Minibinder mutations against the minor tail protein

A phenylalanine marks this site on the minor tail protein. It sits beside a leucine in a loop, next to strands that offer hydrophobic side chains and open backbone. The binder is a helical protein of 88 residues.

Target sequence: MATASAVVTRRGNDSFRGLFSDTWAVKCTLNPGSLADGVGETDDVTVPGVALGDMVIGASLGVDLVGITVTGYVSAADTVKFRIQNESGSTVDLASSTMRLVVVRMV

Starting binder: GLRERMRDSLEGIAEIFAEMGGEFSEQNMLQGFKLFVRRALKREGKGMSKREKRRVLESIYEELEEEEESEVTERMKEALEEVIEELQ

Folding the sequences together gives this model.
Amino acid sequence: MATASAVVTRRGNDSFRGLFSDTWAVKCTLNPGSLADGVGETDDVTVPGVALGDMVIGASLGVDLVGITVTGYVSAADTVKFRIQNESGSTVDLASSTMRLVVVRMV
Amino acid sequence: GLRERMRDSLEGIAEIFAEMGGEFSEQNMLQGFKLFVRRALKREGKGMSKREKRRVLESIYEELEEEEESEVTERMKEALEEVIEELQ
Repeated sequence: MATASAVVTRRGNDSFRGLFSDTWAVKCTLNPGSLADGVGETDDVTVPGVALGDMVIGASLGVDLVGITVTGYVSAADTVKFRIQNESGSTVDLASSTMRLVVVRMV
Repeated sequence: GLRERMRDSLEGIAEIFAEMGGEFSEQNMLQGFKLFVRRALKREGKGMSKREKRRVLESIYEELEEEEESEVTERMKEALEEVIEELQ
């Protein structure tokens, strides 16, 4: 279980006149450590208010991600599951890094 | 209509990516735009034919072609192209 350092929630956002009703911007400091080629780690972060059916439309880890993927999805109420996968061809040591996630709810 | 709401939503997603410090890779932005477009068509395009859905996406694509080129607009266009191909 990772702990978010910030969650910014927007409801009825005037900047979104389209298909969204809510957004969550999540920041989380992670220490994933050493990942061998072909290895990944999965963990959860609490994001109050998200529900099944909400979309994680972006996930980043504040380092150069050549060969590293970060993905996420809402796995349960208030919970986002994310995965960091190393496909770079080498072992990568991901010391303390900032993960950012963006979740949206369609109307 | 759907075209206008989808275009506004894509702009909103682009603004979110920018607000979070620009740390999203081209691949992350592409996948995010694609996921949104697919979901929007599924939920908001009920009763529309594949052709009608393609026309909406093509209209947005044409509008983006007339705009100044940027990394974000290129990823939007790429996402639209991929979903248009899925609707062939």

All structures and binding effects here are model predictions, and experiments might show otherwise. Each mutant is compared with the parent sequence, meaning the best design up to that point.

Mutant 1. G12Y + R43E changes binder Gly12 in helix 1, which grazes target Phe16, and Arg43 in helix 2, which rests on target Met106. In predicted binding, the pair improves on the parent sequence, and both mutations are kept. Tyr12 packs against target Phe20, Glu43 only brushes Met106, and binder Glu15 gains a salt bridge to target Arg17. The ring may cover surface that glycine leaves bare.

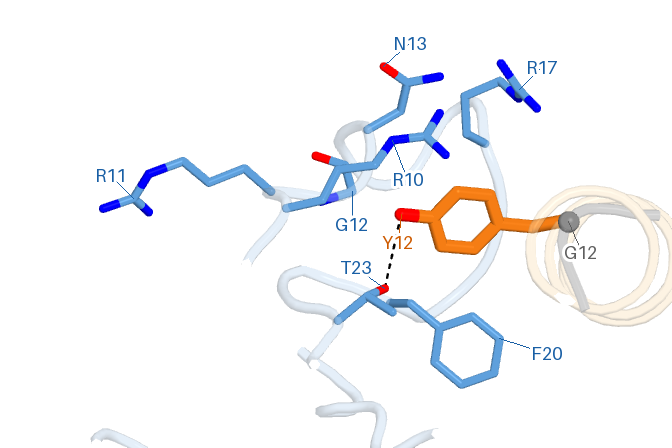
G12Y near target Arg17 and Phe20, with the old side chain gray, the new one orange and target residues blue. Here and below, any dashes link polar atoms that lie close in one sampled model; the discussion ignores those that don't recur across predictions.

Mutant 2. S9D + I16S alters helix 1, where Ser9 hydrogen-bonds to the backbone of target Leu19 and touches Phe20, and Ile16 lies on target Thr23 and Val102. Given these mutations, the binder will likely bind far worse. No reliable pose emerges. Burying a charge or losing hydrophobic bulk could each be responsible.

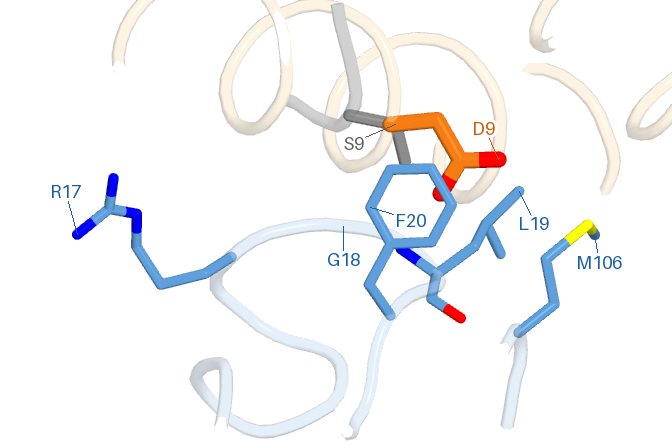
S9D, overlaid on the parent's pose, near target Leu19 and Phe20.

Mutant 3. N28D + R39E replaces helix 2 residues that hydrogen-bond to target backbone, Asn28 at Ala59 and Arg39 at Gly53. Arg39 also lies against target Met55 and Met106. This form is predicted to grip much less tightly, and its placement is uncertain. Carboxylates cannot donate hydrogen bonds to backbone carbonyls, a plausible problem at both positions.

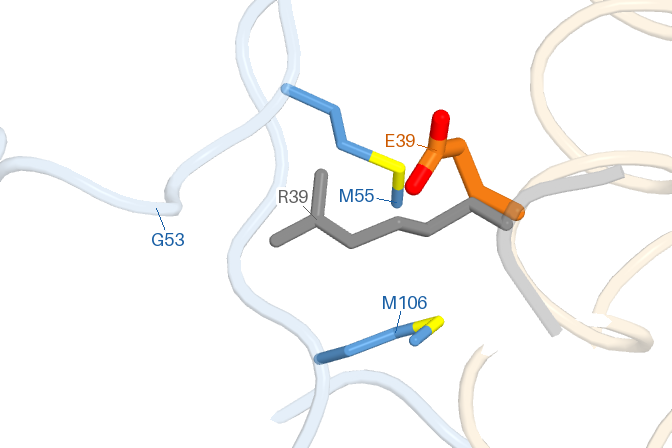
R39E near target Gly53, Met55 and Met106.

Mutant 4. Y12I + N28Q changes the binder's tyrosine on target Phe20 and its asparagine bonded to target Ala59. In modelled binding, this is a large improvement, and it becomes the parent sequence. Ile12 packs against target Asp14, Arg17 and Phe20, while Gln28 keeps the Ala59 bond and reaches Ser60. Binder Ile16 now meets target Arg10, and the backbone of binder Glu23 bonds to Ser60. A closer fit at either mutated position could explain the gain.

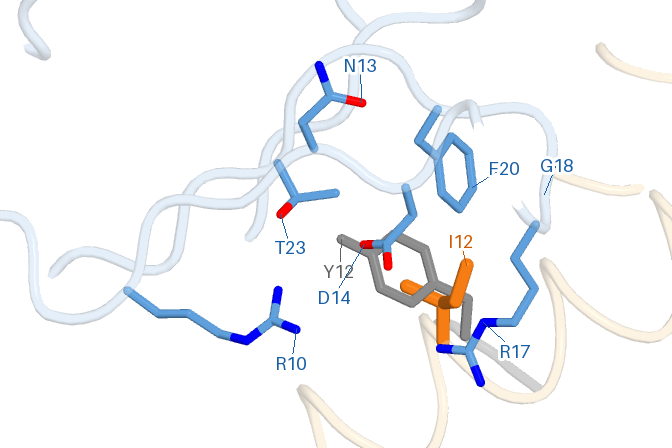
Y12I near target Asp14, Arg17 and Phe20.

Mutant 5. A40F + Y61R alters Ala40 in helix 2, which skims target Leu19 and Met106, and Tyr61 in helix 3, which has no lasting target contact. The binder is expected to bind much worse. Phe40 merely brushes Met106, and Arg61 stays off the interface. Binder Ile12 shifts from target Asp14 toward Phe16 and Leu19, while binder Arg5 and Ser9 lose their bonds to target Gly18 and Leu19. Either mutation may disturb helix packing.

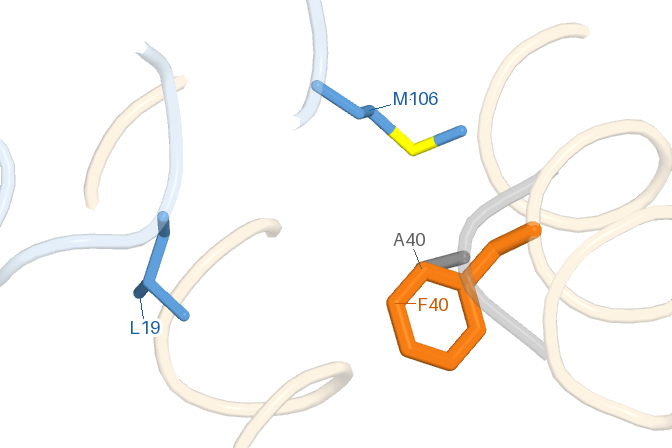
A40F near target Leu19 and Met106.

Mutant 6. D8E + A40V lengthens binder Asp8, which leans on target Arg17, and enlarges Ala40, at the fringe of target Leu19 and Met106. This form has a far weaker predicted grip, with no dependable pose. Glutamate preserves the charge, so crowding at position 40 is a reasonable suspect, though unproven.

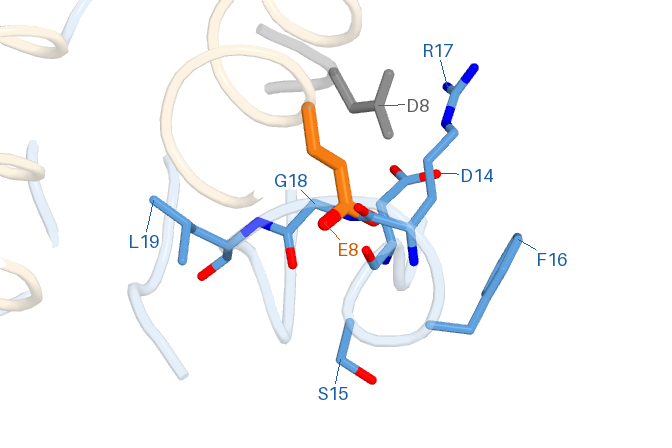
D8E, overlaid on the parent's pose, near target Arg17 and Gly18.

Mutant 7. S9N + F36L changes binder Ser9, bonded to target Leu19, and Phe36 in helix 2, which covers target Leu19, Phe20 and Met106. For predicted binding, this is a large step backward. The model cannot place the binder with confidence. Asparagine may be too big for the serine's niche, and leucine may underfill the ring's space.

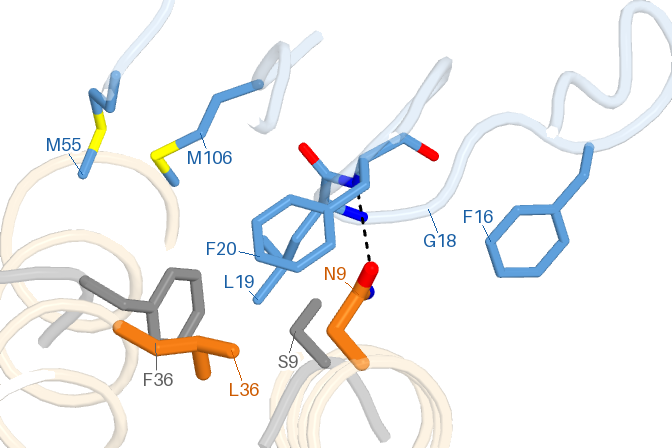
S9N + F36L near target Leu19, Phe20 and Met106.

Mutant 8. I12H + G22E replaces binder Ile12, set against target Asp14, Arg17 and Phe20, and Gly22, a loop residue without steady target contact. The binder will likely bind far worse. His12 packs on target Phe16 instead, and Glu22 finds no partner. Binder Arg5 loses its bond to target Gly18, and binder Glu15 its bridge to Arg17. Histidine may fit poorly, or the binder's loop may need glycine's flexibility.

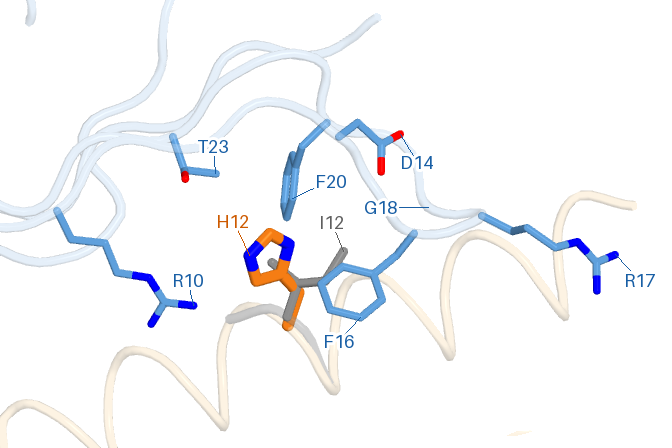
I12H near target Phe16, Arg17 and Phe20.

Mutant 9. R5Q + I13T alters helix 1, where Arg5 bonds to the backbone of target Ser15 and Gly18 and lies on Leu19, and Ile13 packs against target Phe20 and Ile57. This form is computed to hold much less tightly and finds no convincing pose. Glutamine probably lacks arginine's reach, and threonine brings a hydroxyl into a greasy patch.

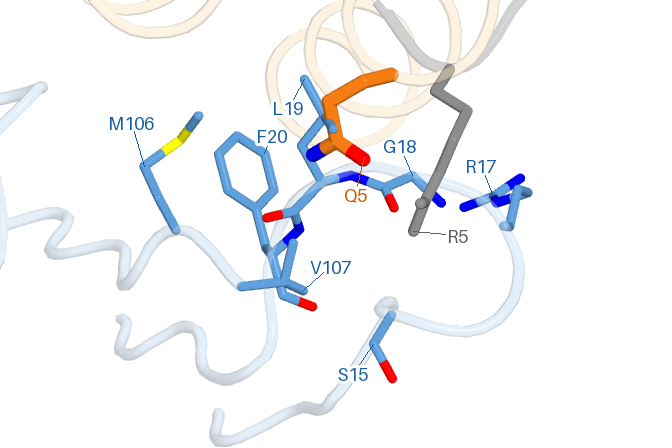
R5Q, overlaid on the parent's pose, near target Ser15, Gly18 and Leu19.

Mutant 10. I12S + L35Q changes binder Ile12, on target Asp14, Arg17 and Phe20, and Leu35 in helix 2, which grazes target Met55 and Val56. Predicted binding falls well below that of the parent sequence. Ser12 retains only Phe20, and Gln35 bonds to the Val56 backbone. Binder Arg5, Ile16 and Phe36 lose contact with target Gly18, Arg10 and Met106, respectively. The new bond apparently cannot repay the lost packing.

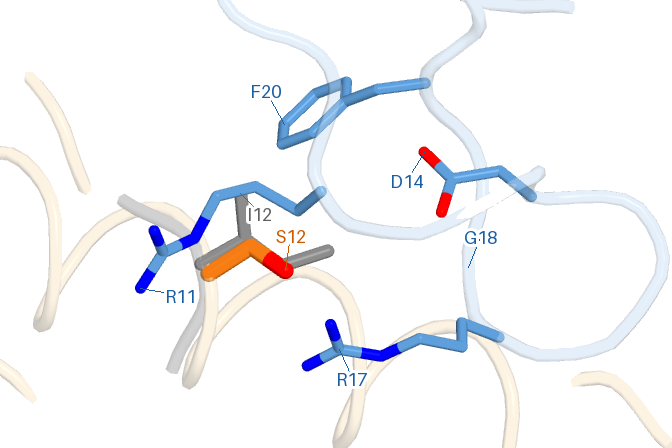
I12S near target Asp14, Arg17 and Phe20.

Mutant 11. E15Q + G32S replaces binder Glu15, salt-bridged to target Arg17, and Gly32 in helix 2, just touching target Ile57. The binder is expected to bind far worse. Gln15 has no stable contact, although Ser32 bonds to the Ile57 backbone and binder Leu35 settles against Ile57. Binder Arg5, Ile12 and Ile16 lose their links to target Gly18, Asp14 and Arg10, respectively. Losing the charge may loosen helix 1, or serine may nudge the binder aside.

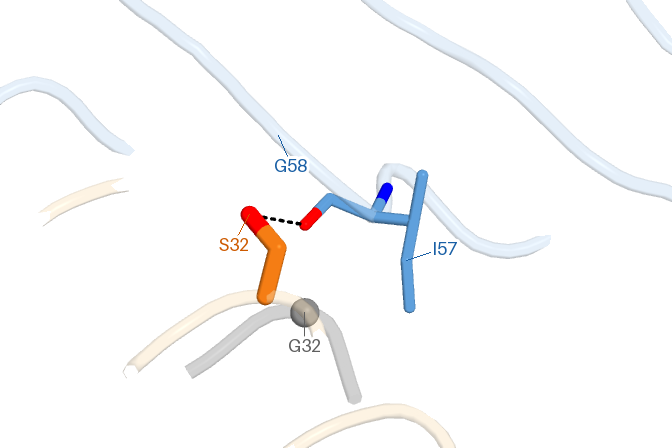
G32S near target Ile57 and Gly58.

Mutant 12. F36D + A40L changes binder Phe36, on target Leu19, Phe20 and Met106, and Ala40, one helical turn away. The modelled grip is much weaker, and no trustworthy pose results. Aspartate would put a charge against hydrophobic surface. Leucine, like the other replacements for Ala40, may also be too bulky.

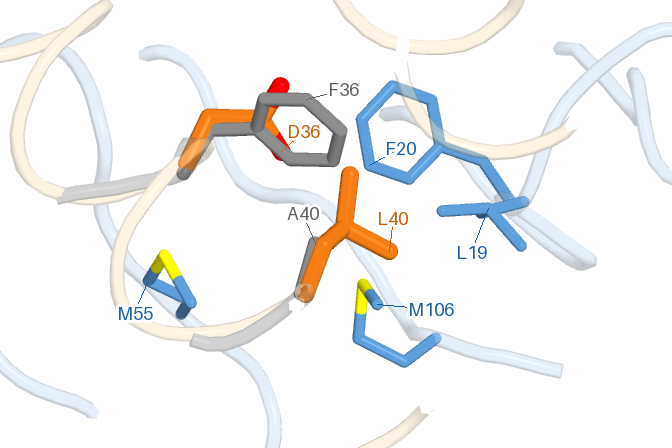
F36D + A40L, overlaid on the parent's pose, near target Leu19, Phe20 and Met106.

Mutant 13. I12W + E23D enlarges binder Ile12, beside target Asp14, Arg17 and Phe20, and shortens loop residue Glu23, which salt-bridges target Arg100 and bonds through its backbone to Ser60. In predicted binding, this is a major setback. Trp12 touches target Arg17, Phe20, Thr23, Val102 and Val104, while binder Ile16 loses Thr23. Asp23 keeps the bridge but not the Ser60 bond. Tryptophan may be displacing its neighbor, so broader contact need not mean better fit.

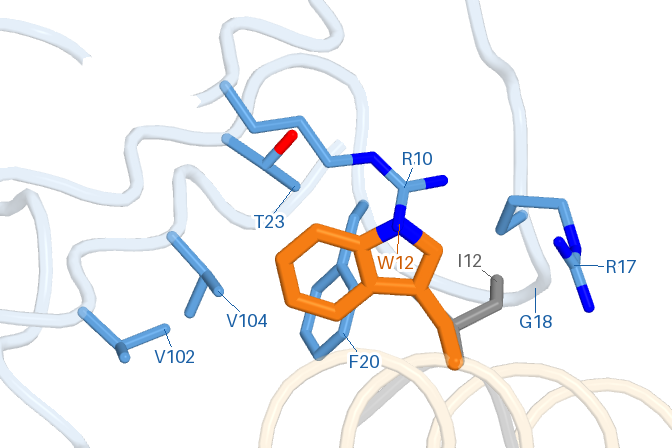
I12W near target Phe20, Thr23, Val102 and Val104.

Mutant 14. E19D + E23F alters binder Glu19, in helix 1, and Glu23, which form salt bridges with target Arg10 and Arg100, respectively. The binder will likely bind much worse. Its pose is unresolved. Aspartate may fall short of Arg10, and phenylalanine offers Arg100 no opposing charge.

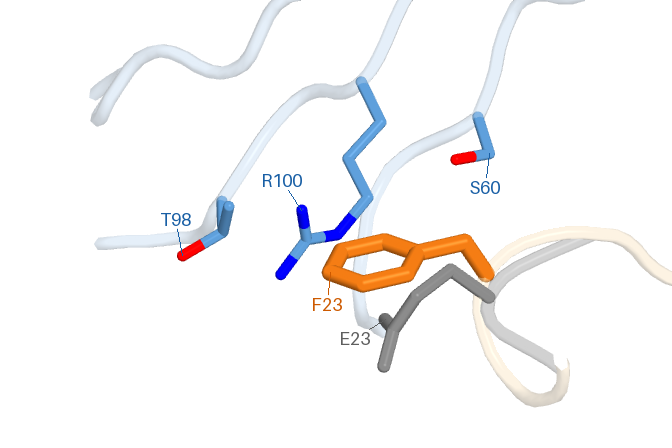
E23F, overlaid on the parent's pose, near target Ser60 and Arg100.

Mutant 15. I13S + L35Q replaces binder Ile13, against target Phe20 and Ile57, and Leu35, at the edge of target Met55 and Val56. This form is predicted to grip far less tightly, without a credible pose. Both positions have now taken polar residues in two losing mutants, suggesting a need for hydrophobic side chains, though neither is tested alone.

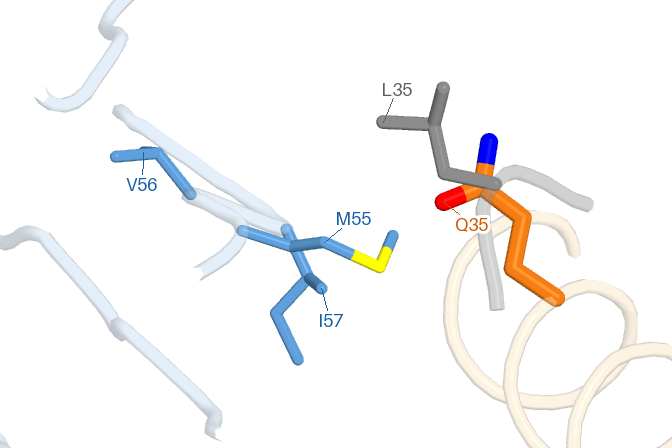
L35Q near target Met55, Val56 and Ile57.

Mutant 16. M6V + F24Y changes Met6 in helix 1, which brushes target Leu19, and the binder's loop residue Phe24, seated on target Gly58, Ala59, Ser60, Arg100 and Val102. Computed binding drops sharply, and the binder has no well-defined position. The ring's seat may lack room for a hydroxyl, or valine may destabilize the helix.

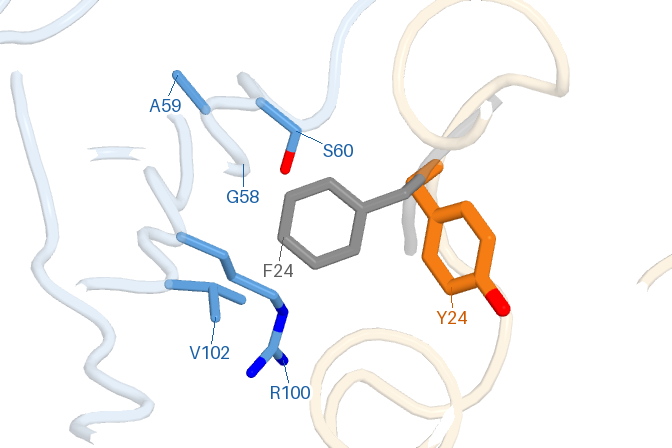
F24Y, overlaid on the parent's pose, near target Gly58, Ser60 and Val102.

Mutant 17. D8N + S9K alters binder Asp8, against target Arg17, and Ser9, against target Leu19 and Phe20. The binder is expected to bind far worse, and no reliable pose appears. Acidic, neutral and basic replacements for Ser9 all occur in losing mutants, pointing to size more than charge. Neutralizing Asp8 could contribute too.

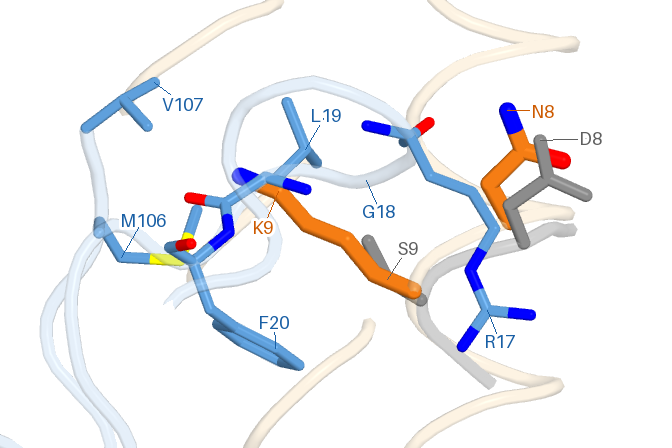
D8N + S9K, overlaid on the parent's pose, near target Arg17, Leu19 and Phe20.

Mutant 18. A18D + E44K changes Ala18 in helix 1, which has no steady target contact, and Glu44 in helix 2, which rests on target Leu19. This form is predicted to grip more tightly, and both mutations are kept. Asp18 remains off the interface. Lys44 keeps Leu19, adds target Met106 and bonds to the backbone of Val107. Binder Leu35 gains target Ile57, while binder Phe36 loses Met106. Lysine's reach and charge may suit the end of the target chain, although Asp18 could help indirectly.

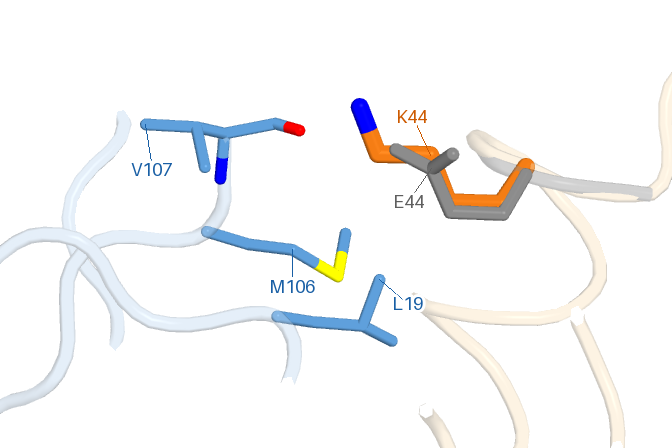
E44K near target Leu19, Met106 and Val107.

Mutant 18 is the best design overall. It carries G12I + A18D + N28Q + R43E + E44K, has a confidently modelled interface, and is predicted to bind far better than the starting binder.

Final binder: GLRERMRDSLEIIAEIFDEMGGEFSEQQMLQGFKLFVRRALKEKGKGMSKREKRRVLESIYEELEEEEESEVTERMKEALEEVIEELQ

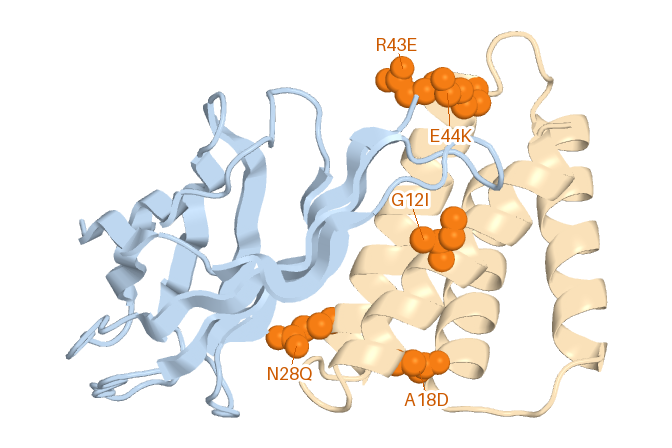
The final complex, with the target pale blue, the binder pale orange and side chains that differ from the start as orange spheres.

Because every mutant pairs two mutations, preferences at single positions are inferences. The predictions favor hydrophobic cover for target Leu19, Phe20, Met55, Ile57 and Val102, supplied by the binder's isoleucines at 12, 13 and 16, Leu35, and phenylalanines at 24 and 36. Around this core they favor hydrogen bonds to target backbone: Arg5 to Ser15 and Gly18, a small Ser9 to Leu19, Gln28 to Ala59, Arg39 to Gly53, and Lys44 to Val107. Binder glutamates at 15, 19 and 23 complement target Arg17, Arg10 and Arg100, respectively.

On the binder, the predictions argue against enlarging Ser9 or Ala40, replacing Ile12 with histidine, serine or tryptophan, making the hydrophobic positions polar, and swapping backbone hydrogen-bond donors for acids. A new hydrogen bond or a wider contact appears to be worth little if it unseats helix 1 from the target's Phe20 loop.